# Reading a nanobody interface on a plasmid stabilization protein

Target, a plasmid stabilization protein from Spirosoma: MTVNNWELLYSDNFLEELAAIQQYVSQFSSVRARKLTSGIMSFTVNKIPLNPHAYVEYTIMKTPDAIYRRALYKHDYAIVYKIQMDSLLFLDVYHTSRNKDV

Starting binder, a nanobody: QVQLQESGGGLVQAGGSLRLSCAASGRTSSLRIMGWFRQAPGKEREFVAAIFLLIGYTKYVDSVKGRFTISRDNSKNTVYLEMNSLKPEDTAVYYCGASSTYSFNADDESKYNYWGQGTQVTVSS

Co-folded model of the target and the binder:
Amino acid sequence: MTVNNWELLYSDNFLEELAAIQQYVSQFSSVRARKLTSGIMSFTVNKIPLNPHAYVEYTIMKTPDAIYRRALYKHDYAIVYKIQMDSLLFLDVYHTSRNKDV
Amino acid sequence: QVQLQESGGGLVQAGGSLRLSCAASGRTSSLRIMGWFRQAPGKEREFVAAIFLLIGYTKYVDSVKGRFTISRDNSKNTVYLEMNSLKPEDTAVYYCGASSTYSFNADDESKYNYWGQGTQVTVSS
Repeated sequence: MTVNNWELLYSDNFLEELAAIQQYVSQFSSVRARKLTSGIMSFTVNKIPLNPHAYVEYTIMKTPDAIYRRALYKHDYAIVYKIQMDSLLFLDVYHTSRNKDV
Repeated sequence: QVQLQESGGGLVQAGGSLRLSCAASGRTSSLRIMGWFRQAPGKEREFVAAIFLLIGYTKYVDSVKGRFTISRDNSKNTVYLEMNSLKPEDTAVYYCGASSTYSFNADDESKYNYWGQGTQVTVSS
């Protein structure tokens, strides 16, 4: 199943970081952790592919064609992805308080 | 390099329940997604459910949502398909598949590198 003709691919780093977030949140609520994980995945599936070029450039990985993007999920989680010819490659996810932009 | 062994199939009345298991052995650290497909006589194999092994994110075909639950136990390299409210149209051979990549196309059988031999589920009316 593709979304707006995009194949959605997830790097090992993206899923490892998402798993770390899930494990951290689960210390407080397993229900909230699953809901957060599902929400982030749904955002990568149902929102970002609608217009992947509408999100800001991820300037740490600047390129002439601005193919690395950074999207915010509910103000709290940054999602980094690469726009490829037929696919979106999700590379990283982190809580915005973790200052990954340094 | 990876072997998959299904179990738990059988004969059950409509409305009943079954739990399928798929145990992975061999070089299992490379696996990223495991899933269930099914093939009824005279039909093409169809996607049923998949799970992203690291985070537990699940996908289902619409016809089984709310009735089937996929889960995993990573310590045993095993995934499960809990099937409730079974219908005669669920009758099929159920195959376990495994993939070494994370893709939302987990419903695309061509993305799976390894397959089990299948387990028969028969739902009588």

## The site

Every structure and every effect on binding described here comes from computation; none was measured at the bench. Residues are numbered sequentially along each chain, not by an antibody scheme.

The target offers a strand (Glu7 to Tyr10) beside helices carrying Asp12, Leu15, Glu16, Leu18, Ala19, Gln22, Ser38, Met41 and Val45. In the starting model, the binder's CDR2 places Phe52, Leu54, Ile55 and Tyr57 over the helices. Its CDR3 runs along the strand, where Tyr102 and Phe104 form backbone hydrogen bonds with the target's Tyr10 and Leu8. Binder Arg32, in CDR1, pairs with target Asp12, and binder Lys111 with target Glu7. Each round below changes the baseline, meaning the best design so far.

## CDR2 on the helices, CDR3 on the strand

Round 1. What follows from two swaps, Phe52 to Lys in CDR2 and Ser103 to Tyr in CDR3?

Prediction: the pair is predicted to strongly destabilize the complex, so the baseline stands. Phe52 rests on the target's Leu15 and Met41, while Ser103 only grazes the strand. The model finds no reliable placement for the variant. A likely factor is lysine's charge, poorly suited to that oily patch.

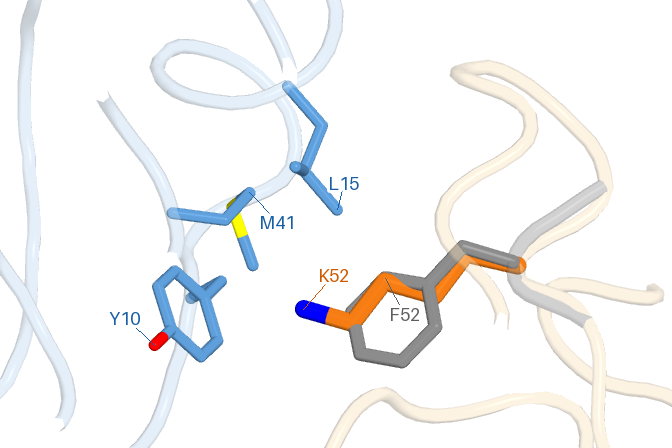
Phe52 to Lys, laid onto the earlier design's pose, with the old side chain gray, the new one orange and the target's Tyr10, Leu15 and Met41 blue. Each close-up shows one of several predicted models, with close polar atoms joined by dashes; the text follows the consensus of the predictions, so the two can differ.

Round 2. Both swaps now fall in CDR3: Tyr102 to His and Phe104 to Lys. How does the complex respond?

Prediction: binding is predicted to be severely impaired, and the baseline is kept. Tyr102 covers the target's Tyr10 and Leu15; Phe104 covers Leu8 and Val45. No trustworthy pose emerges to show what replaces them. Putting a charged lysine among nonpolar neighbors may contribute, though the two swaps can't be separated.

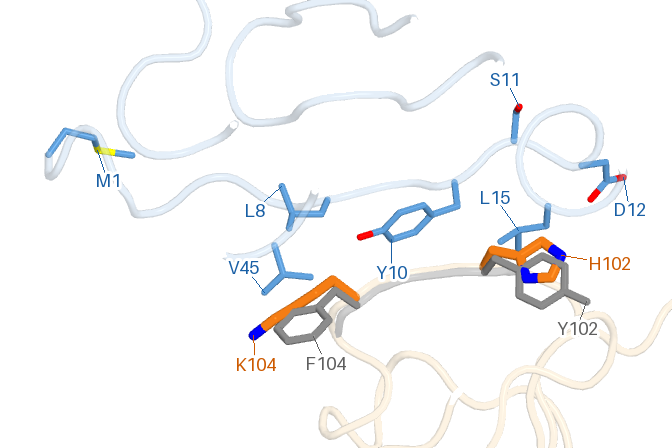
Tyr102 to His and Phe104 to Lys, near the target's Met1, Leu8, Tyr10, Ser11, Asp12, Leu15 and Val45.

Round 3. Consider Tyr57 to Trp in CDR2 with Asn105 to Gln in CDR3. Better or worse?

Prediction: together they are predicted to improve binding, and both join the baseline. Trp57 keeps Met41 but loses Ser38. Gln105, replacing an asparagine that made only slight contact, hydrogen-bonds through its side chain to the backbone of target Met1 and also rests on Met1 and Glu7. Glutamine's longer side chain plausibly helps it reach. Elsewhere, Phe104 gains Val3 and Phe52 loses Met41.

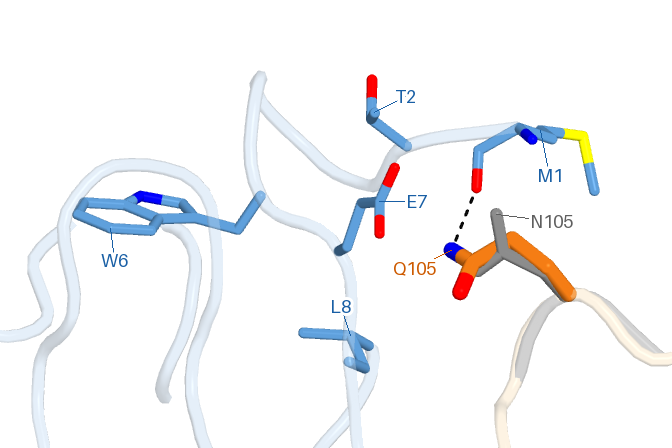
Asn105 to Gln, near the target's Met1, Thr2, Trp6, Glu7 and Leu8.

Round 4. What if CDR3 takes Thr101 to Arg and Phe104 to Ala?

Prediction: this pair, too, is predicted to improve binding, and it is carried forward. Ala104 keeps the backbone hydrogen bond with Leu8 and touches Leu8 and Tyr10, giving up Val3 and Val45. Arg101 only brushes Leu9. Phe52 regains Met41, and Lys111 now lies against Glu7, although Gln105 loses its packing there. These mixed changes don't fully explain the gain.

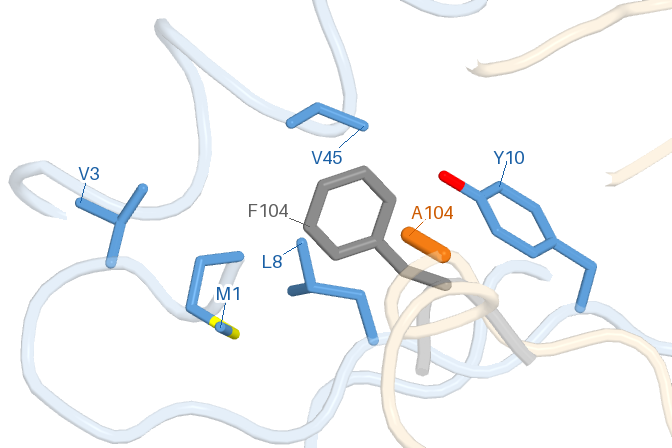
Phe104 to Ala, near the target's Met1, Val3, Leu8, Tyr10 and Val45.

## The CDR2 ridge and the CDR3 tip

Round 5. Try Ile55 to Met in CDR2 and Ala104 to Val in CDR3. Does either loop tolerate the change?

Prediction: as a pair, they are predicted to strongly destabilize the complex, leaving the baseline alone. Ile55 nestles among Leu15, Leu18, Ala19 and Met41, and its backbone hydrogen-bonds to Gln22. The variant has no dependable pose. Both new side chains are nonpolar, so polarity is no explanation; a poorer fit is possible.

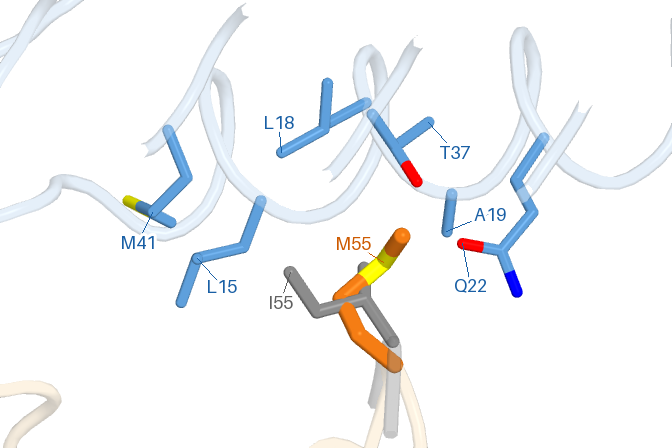
Ile55 to Met, near the target's Leu15, Leu18, Ala19, Gln22, Thr37 and Met41.

Round 6. Two CDR2 swaps come together: Phe52 to Tyr and Leu54 to Asp. What becomes of the helix contacts?

Prediction: a large loss of binding is predicted, and the baseline doesn't change. Phe52 had covered Tyr10 and Met41, and Leu54 had covered Leu15, Glu16 and Ala19. The model can't place the variant with confidence. Aspartate's negative charge near Glu16 is a plausible problem.

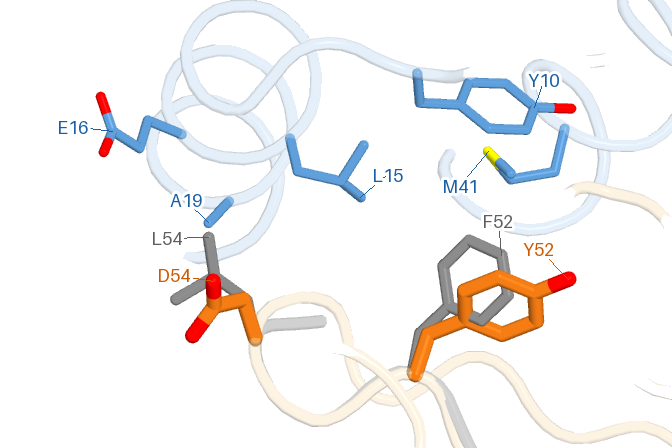
Leu54 to Asp and Phe52 to Tyr, laid onto the earlier design's pose, near the target's Tyr10, Leu15, Glu16, Ala19 and Met41.

Round 7. Next come Phe52 to Trp in CDR2 and Tyr102 to His in CDR3. Can another aromatic ring and a histidine serve here?

Prediction: the combination is predicted to strongly destabilize the complex; the baseline remains. His102 actually keeps its backbone bond with Tyr10 and gains a hydrogen bond to Asp12. Trp52, however, makes no lasting contact, so its larger ring may not fit. Ile55 loses Leu15, Gln105 a hydrogen bond to Leu8's backbone, and Lys111 its packing on Glu7.

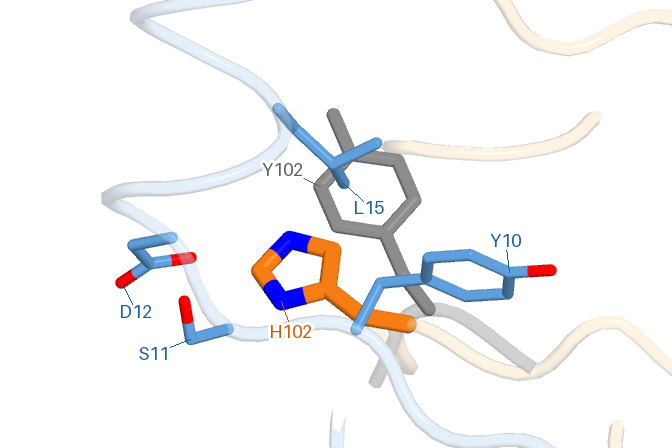
Tyr102 to His, near the target's Tyr10, Ser11, Asp12 and Leu15.

Round 8. What do Arg101 to Phe and Ala106 to Thr do in CDR3?

Prediction: they are predicted to improve binding and become part of the baseline. Phe101 settles on Leu9, which arginine only grazed, a sensible match of nonpolar surfaces. Position 106 has no steady target contact before or after. Phe52 also gains Leu15, Trp57 regains Ser38, and Gln105's side chain gains a hydrogen bond to the backbone of Trp6.

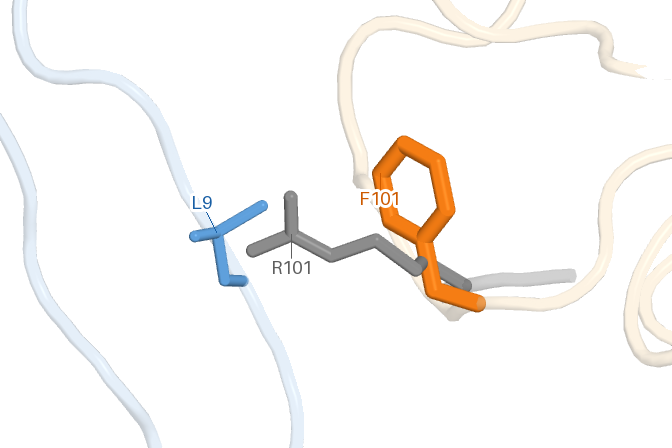
Arg101 to Phe, near the target's Leu9.

Round 9. CDR2 receives Phe52 to Tyr and Trp57 to Gly. Is the helix face still covered?

Prediction: binding is predicted to be greatly impaired, so neither swap is kept. Phe52 spans Tyr10, Leu15 and Met41, while Trp57 covers Ser38 and Met41. No firm pose is available for the variant. Glycine has no side chain to replace tryptophan's, a probable part of the loss.

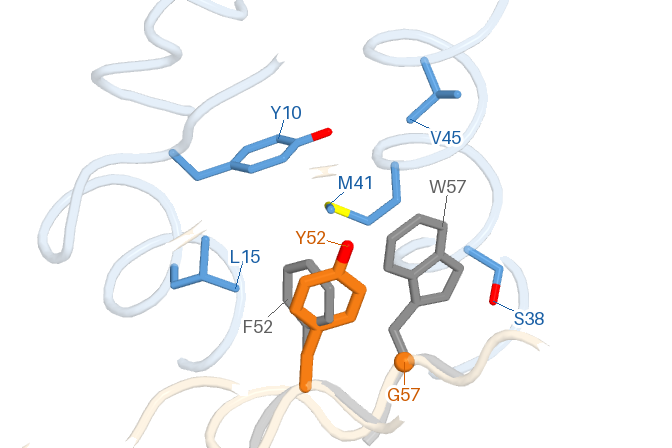
Phe52 to Tyr and Trp57 to Gly, laid onto the earlier design's pose, near the target's Tyr10, Leu15, Ser38, Met41 and Val45.

## Positions 54, 55 and 57 over the helices

Round 10. Suppose Leu54 becomes Met and Ile55 becomes Gly. How much does CDR2 lose?

Prediction: the swaps are predicted to destabilize the complex, though less drastically than those of round 9, and the baseline holds. Met54 keeps Leu15 and Glu16 and trades Ala19 for Asp12. Gly55 keeps no steady contact, and Phe52 loses Met41. The missing side chain at 55 is the likeliest reason.

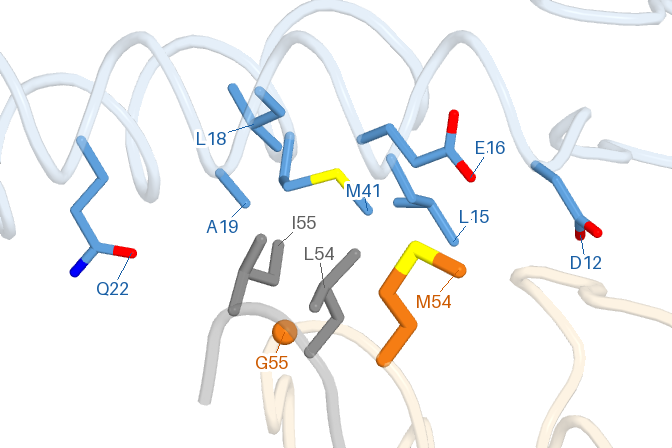
Leu54 to Met and Ile55 to Gly, near the target's Asp12, Leu15, Glu16, Leu18, Ala19, Gln22 and Met41.

Round 11. Trp57 to Ile in CDR2 is paired with Gln105 to Met in CDR3. Do nonpolar replacements suffice?

Prediction: the pair is predicted to strongly destabilize the complex, and the baseline is retained. Trp57 rests on Ser38 and Met41; Gln105's side chain hydrogen-bonds to the backbones of Trp6 and Leu8. The variant's pose is unreliable. Methionine can't supply glutamine's hydrogen bonds, which may matter.

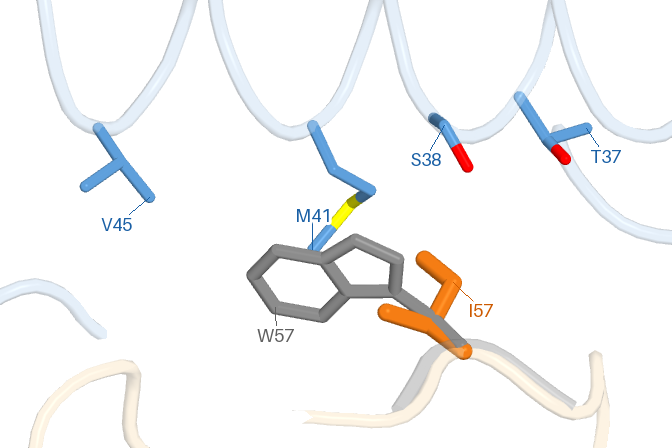
Trp57 to Ile, laid onto the earlier design's pose, near the target's Thr37, Ser38, Met41 and Val45.

Round 12. Now Leu54 to Phe and Ile55 to Arg, side by side in CDR2. Is there room for them?

Prediction: a severe loss of binding is predicted, and the baseline stays put. Leu54 had touched Leu15, Glu16 and Ala19, with Ile55 set among Leu15, Leu18, Ala19 and Met41. The model offers no secure arrangement. Arginine's charge is ill matched to Ile55's nonpolar surroundings.

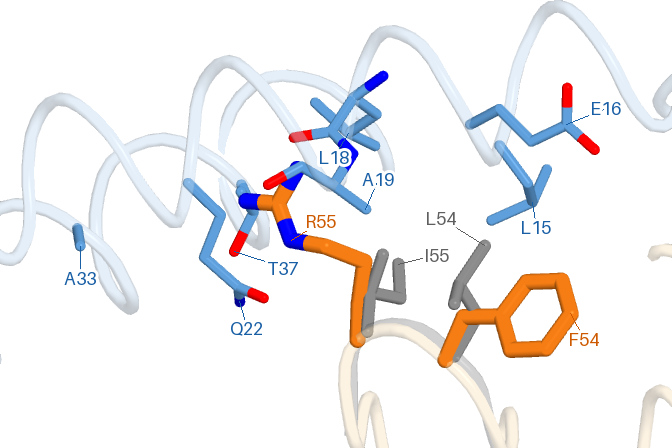
Ile55 to Arg and Leu54 to Phe, laid onto the earlier design's pose, near the target's Leu15, Glu16, Leu18, Ala19, Gln22, Ala33 and Thr37.

## Positions 32, 55 and 102 to 104

Round 13. Arg32 to Gln in CDR1 joins Tyr102 to Trp in CDR3. What happens around Asp12?

Prediction: the two are predicted to strongly destabilize the complex; the baseline is unaltered. Arg32 forms a salt bridge with Asp12, and Tyr102 lies against Tyr10, Asp12 and Leu15. The variant can't be placed reliably. Uncharged glutamine can't form that salt bridge, a reasonable partial explanation.

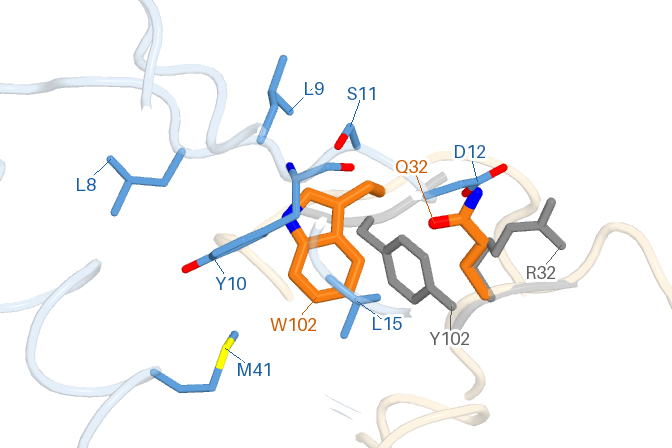
Tyr102 to Trp and Arg32 to Gln, laid onto the earlier design's pose, near the target's Leu8, Leu9, Tyr10, Ser11, Asp12, Leu15 and Met41.

Round 14. Can Ile55 to Leu, a swap of equal size, work alongside Ser103 to Ala?

Prediction: the pair is predicted to impair binding, clearly but not drastically, and is set aside. Leu55 keeps Leu18, Ala19 and Met41 but loses Leu15 and the backbone hydrogen bond to Gln22. Ala103 makes the same faint contacts as serine. Leu54 loses Ala19 and Trp57 loses Ser38. The differently branched side chain at 55 may fit less well.

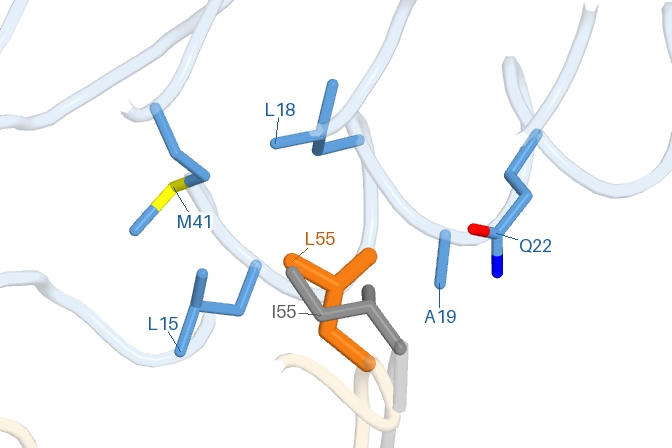
Ile55 to Leu, near the target's Leu15, Leu18, Ala19, Gln22 and Met41.

Round 15. Arg32 to Ser in CDR1 is tried with Ala104 to Gln in CDR3. Do the two ends of the site hold?

Prediction: binding is predicted to be heavily impaired, with the baseline unchanged. Arg32 had its salt bridge with Asp12, and Ala104 its backbone bond with Leu8 plus contact with Leu8 and Tyr10. No pose is firm enough to compare. Serine's lack of charge rules out the salt bridge and may contribute.

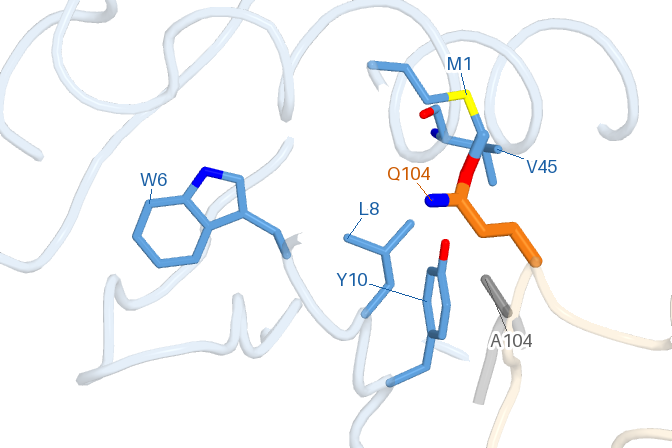
Ala104 to Gln, near the target's Met1, Trp6, Leu8, Tyr10 and Val45.

Round 16. In CDR3, Tyr102 to Phe removes only a hydroxyl, while Ser103 to Val adds nonpolar bulk. Is the strand pairing kept?

Prediction: together they are predicted to strongly destabilize the complex, so the baseline persists. Phe102 still covers Tyr10 and Leu15 and gains Met41, but the backbone bond with Tyr10 is gone. Val103 has no steady contact. Arg32 loses its salt bridge, Phe52 loses Leu15 and Leu54 loses Glu16. The contacts don't show which swap starts this.

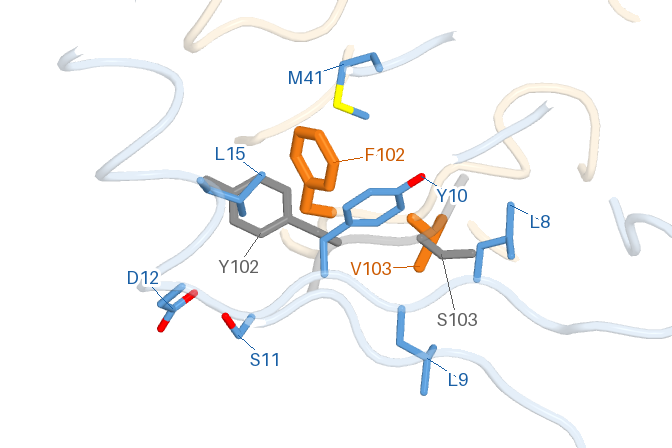
Tyr102 to Phe and Ser103 to Val, near the target's Leu8, Leu9, Tyr10, Ser11, Asp12, Leu15 and Met41.

Round 17. Ile55 to Met returns, this time with Ser103 to Pro in CDR3. Does the new partner change the answer?

Prediction: the complex is again predicted to be strongly destabilized, and the baseline is kept. Ile55's nonpolar contacts and backbone bond to Gln22 are at stake, as are Ser103's faint touches on Leu8, Leu9 and Tyr10. The variant has no reliable pose. Proline's rigidity may disturb CDR3, but the swaps aren't separated.

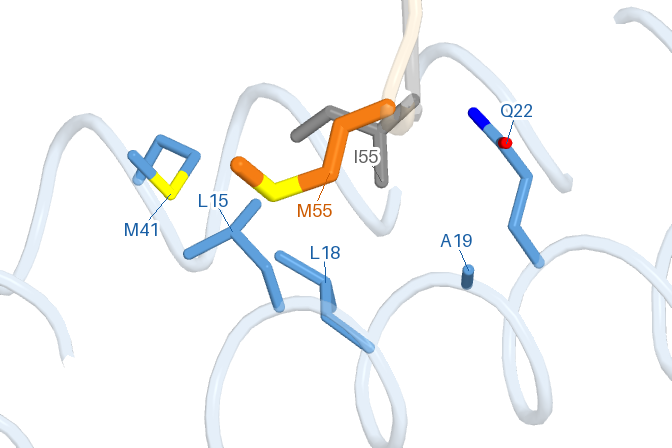
Ile55 to Met, laid onto the earlier design's pose, near the target's Leu15, Leu18, Ala19, Gln22 and Met41.

## The whole interface

The best design is the baseline set in round 8. It differs from the start by Tyr57 to Trp, Thr101 to Phe, Phe104 to Ala, Asn105 to Gln and Ala106 to Thr, and is predicted to bind far better.

Final binder: QVQLQESGGGLVQAGGSLRLSCAASGRTSSLRIMGWFRQAPGKEREFVAAIFLLIGWTKYVDSVKGRFTISRDNSKNTVYLEMNSLKPEDTAVYYCGASSFYSAQTDDESKYNYWGQGTQVTVSS

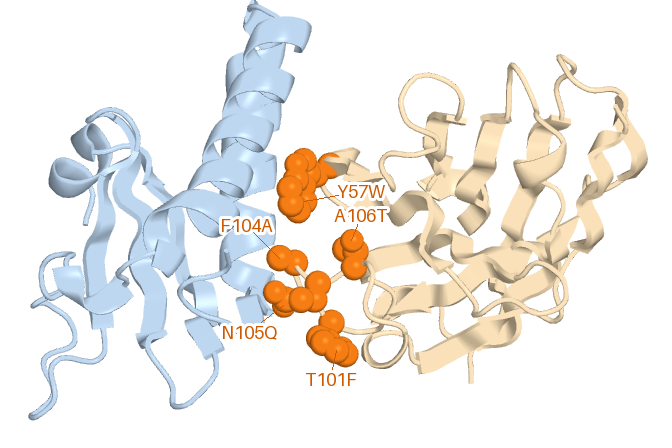
The whole final complex, with the target pale blue, the binder pale orange and the side chains that differ from the start shown as orange spheres.

## What this target wants from a binder

Over the helices, the predictions favor a nonpolar CDR2: Phe52, Leu54, Ile55 and Trp57. Position 55 looks especially demanding, since Met, Gly, Arg and Leu all fare worse there, each alongside another swap. At 52, Lys, Tyr and Trp all appear in failing pairs, so phenylalanine is the safer choice.

Along the strand, they favor Tyr102, small Ala104 with its backbone bond to Leu8, and Gln105, whose side chain reaches the target's backbone. Phe101 suits Leu9. Lys, Val and Gln at 104 all come with large predicted losses. Ser103 touches little, yet no replacement tried there belongs to an improved design.

At the edges, positive charge suits the target's acids: Arg32 faces Asp12 and Lys111 faces Glu7. Lys111 was never varied, so its value is inferred from contacts alone.

The predictions advise against charge in the nonpolar patches, lost side chains at 55 and 57, and an uncharged residue at 32. Because every round changes two positions, these lessons describe combinations, and testing single swaps would sharpen them.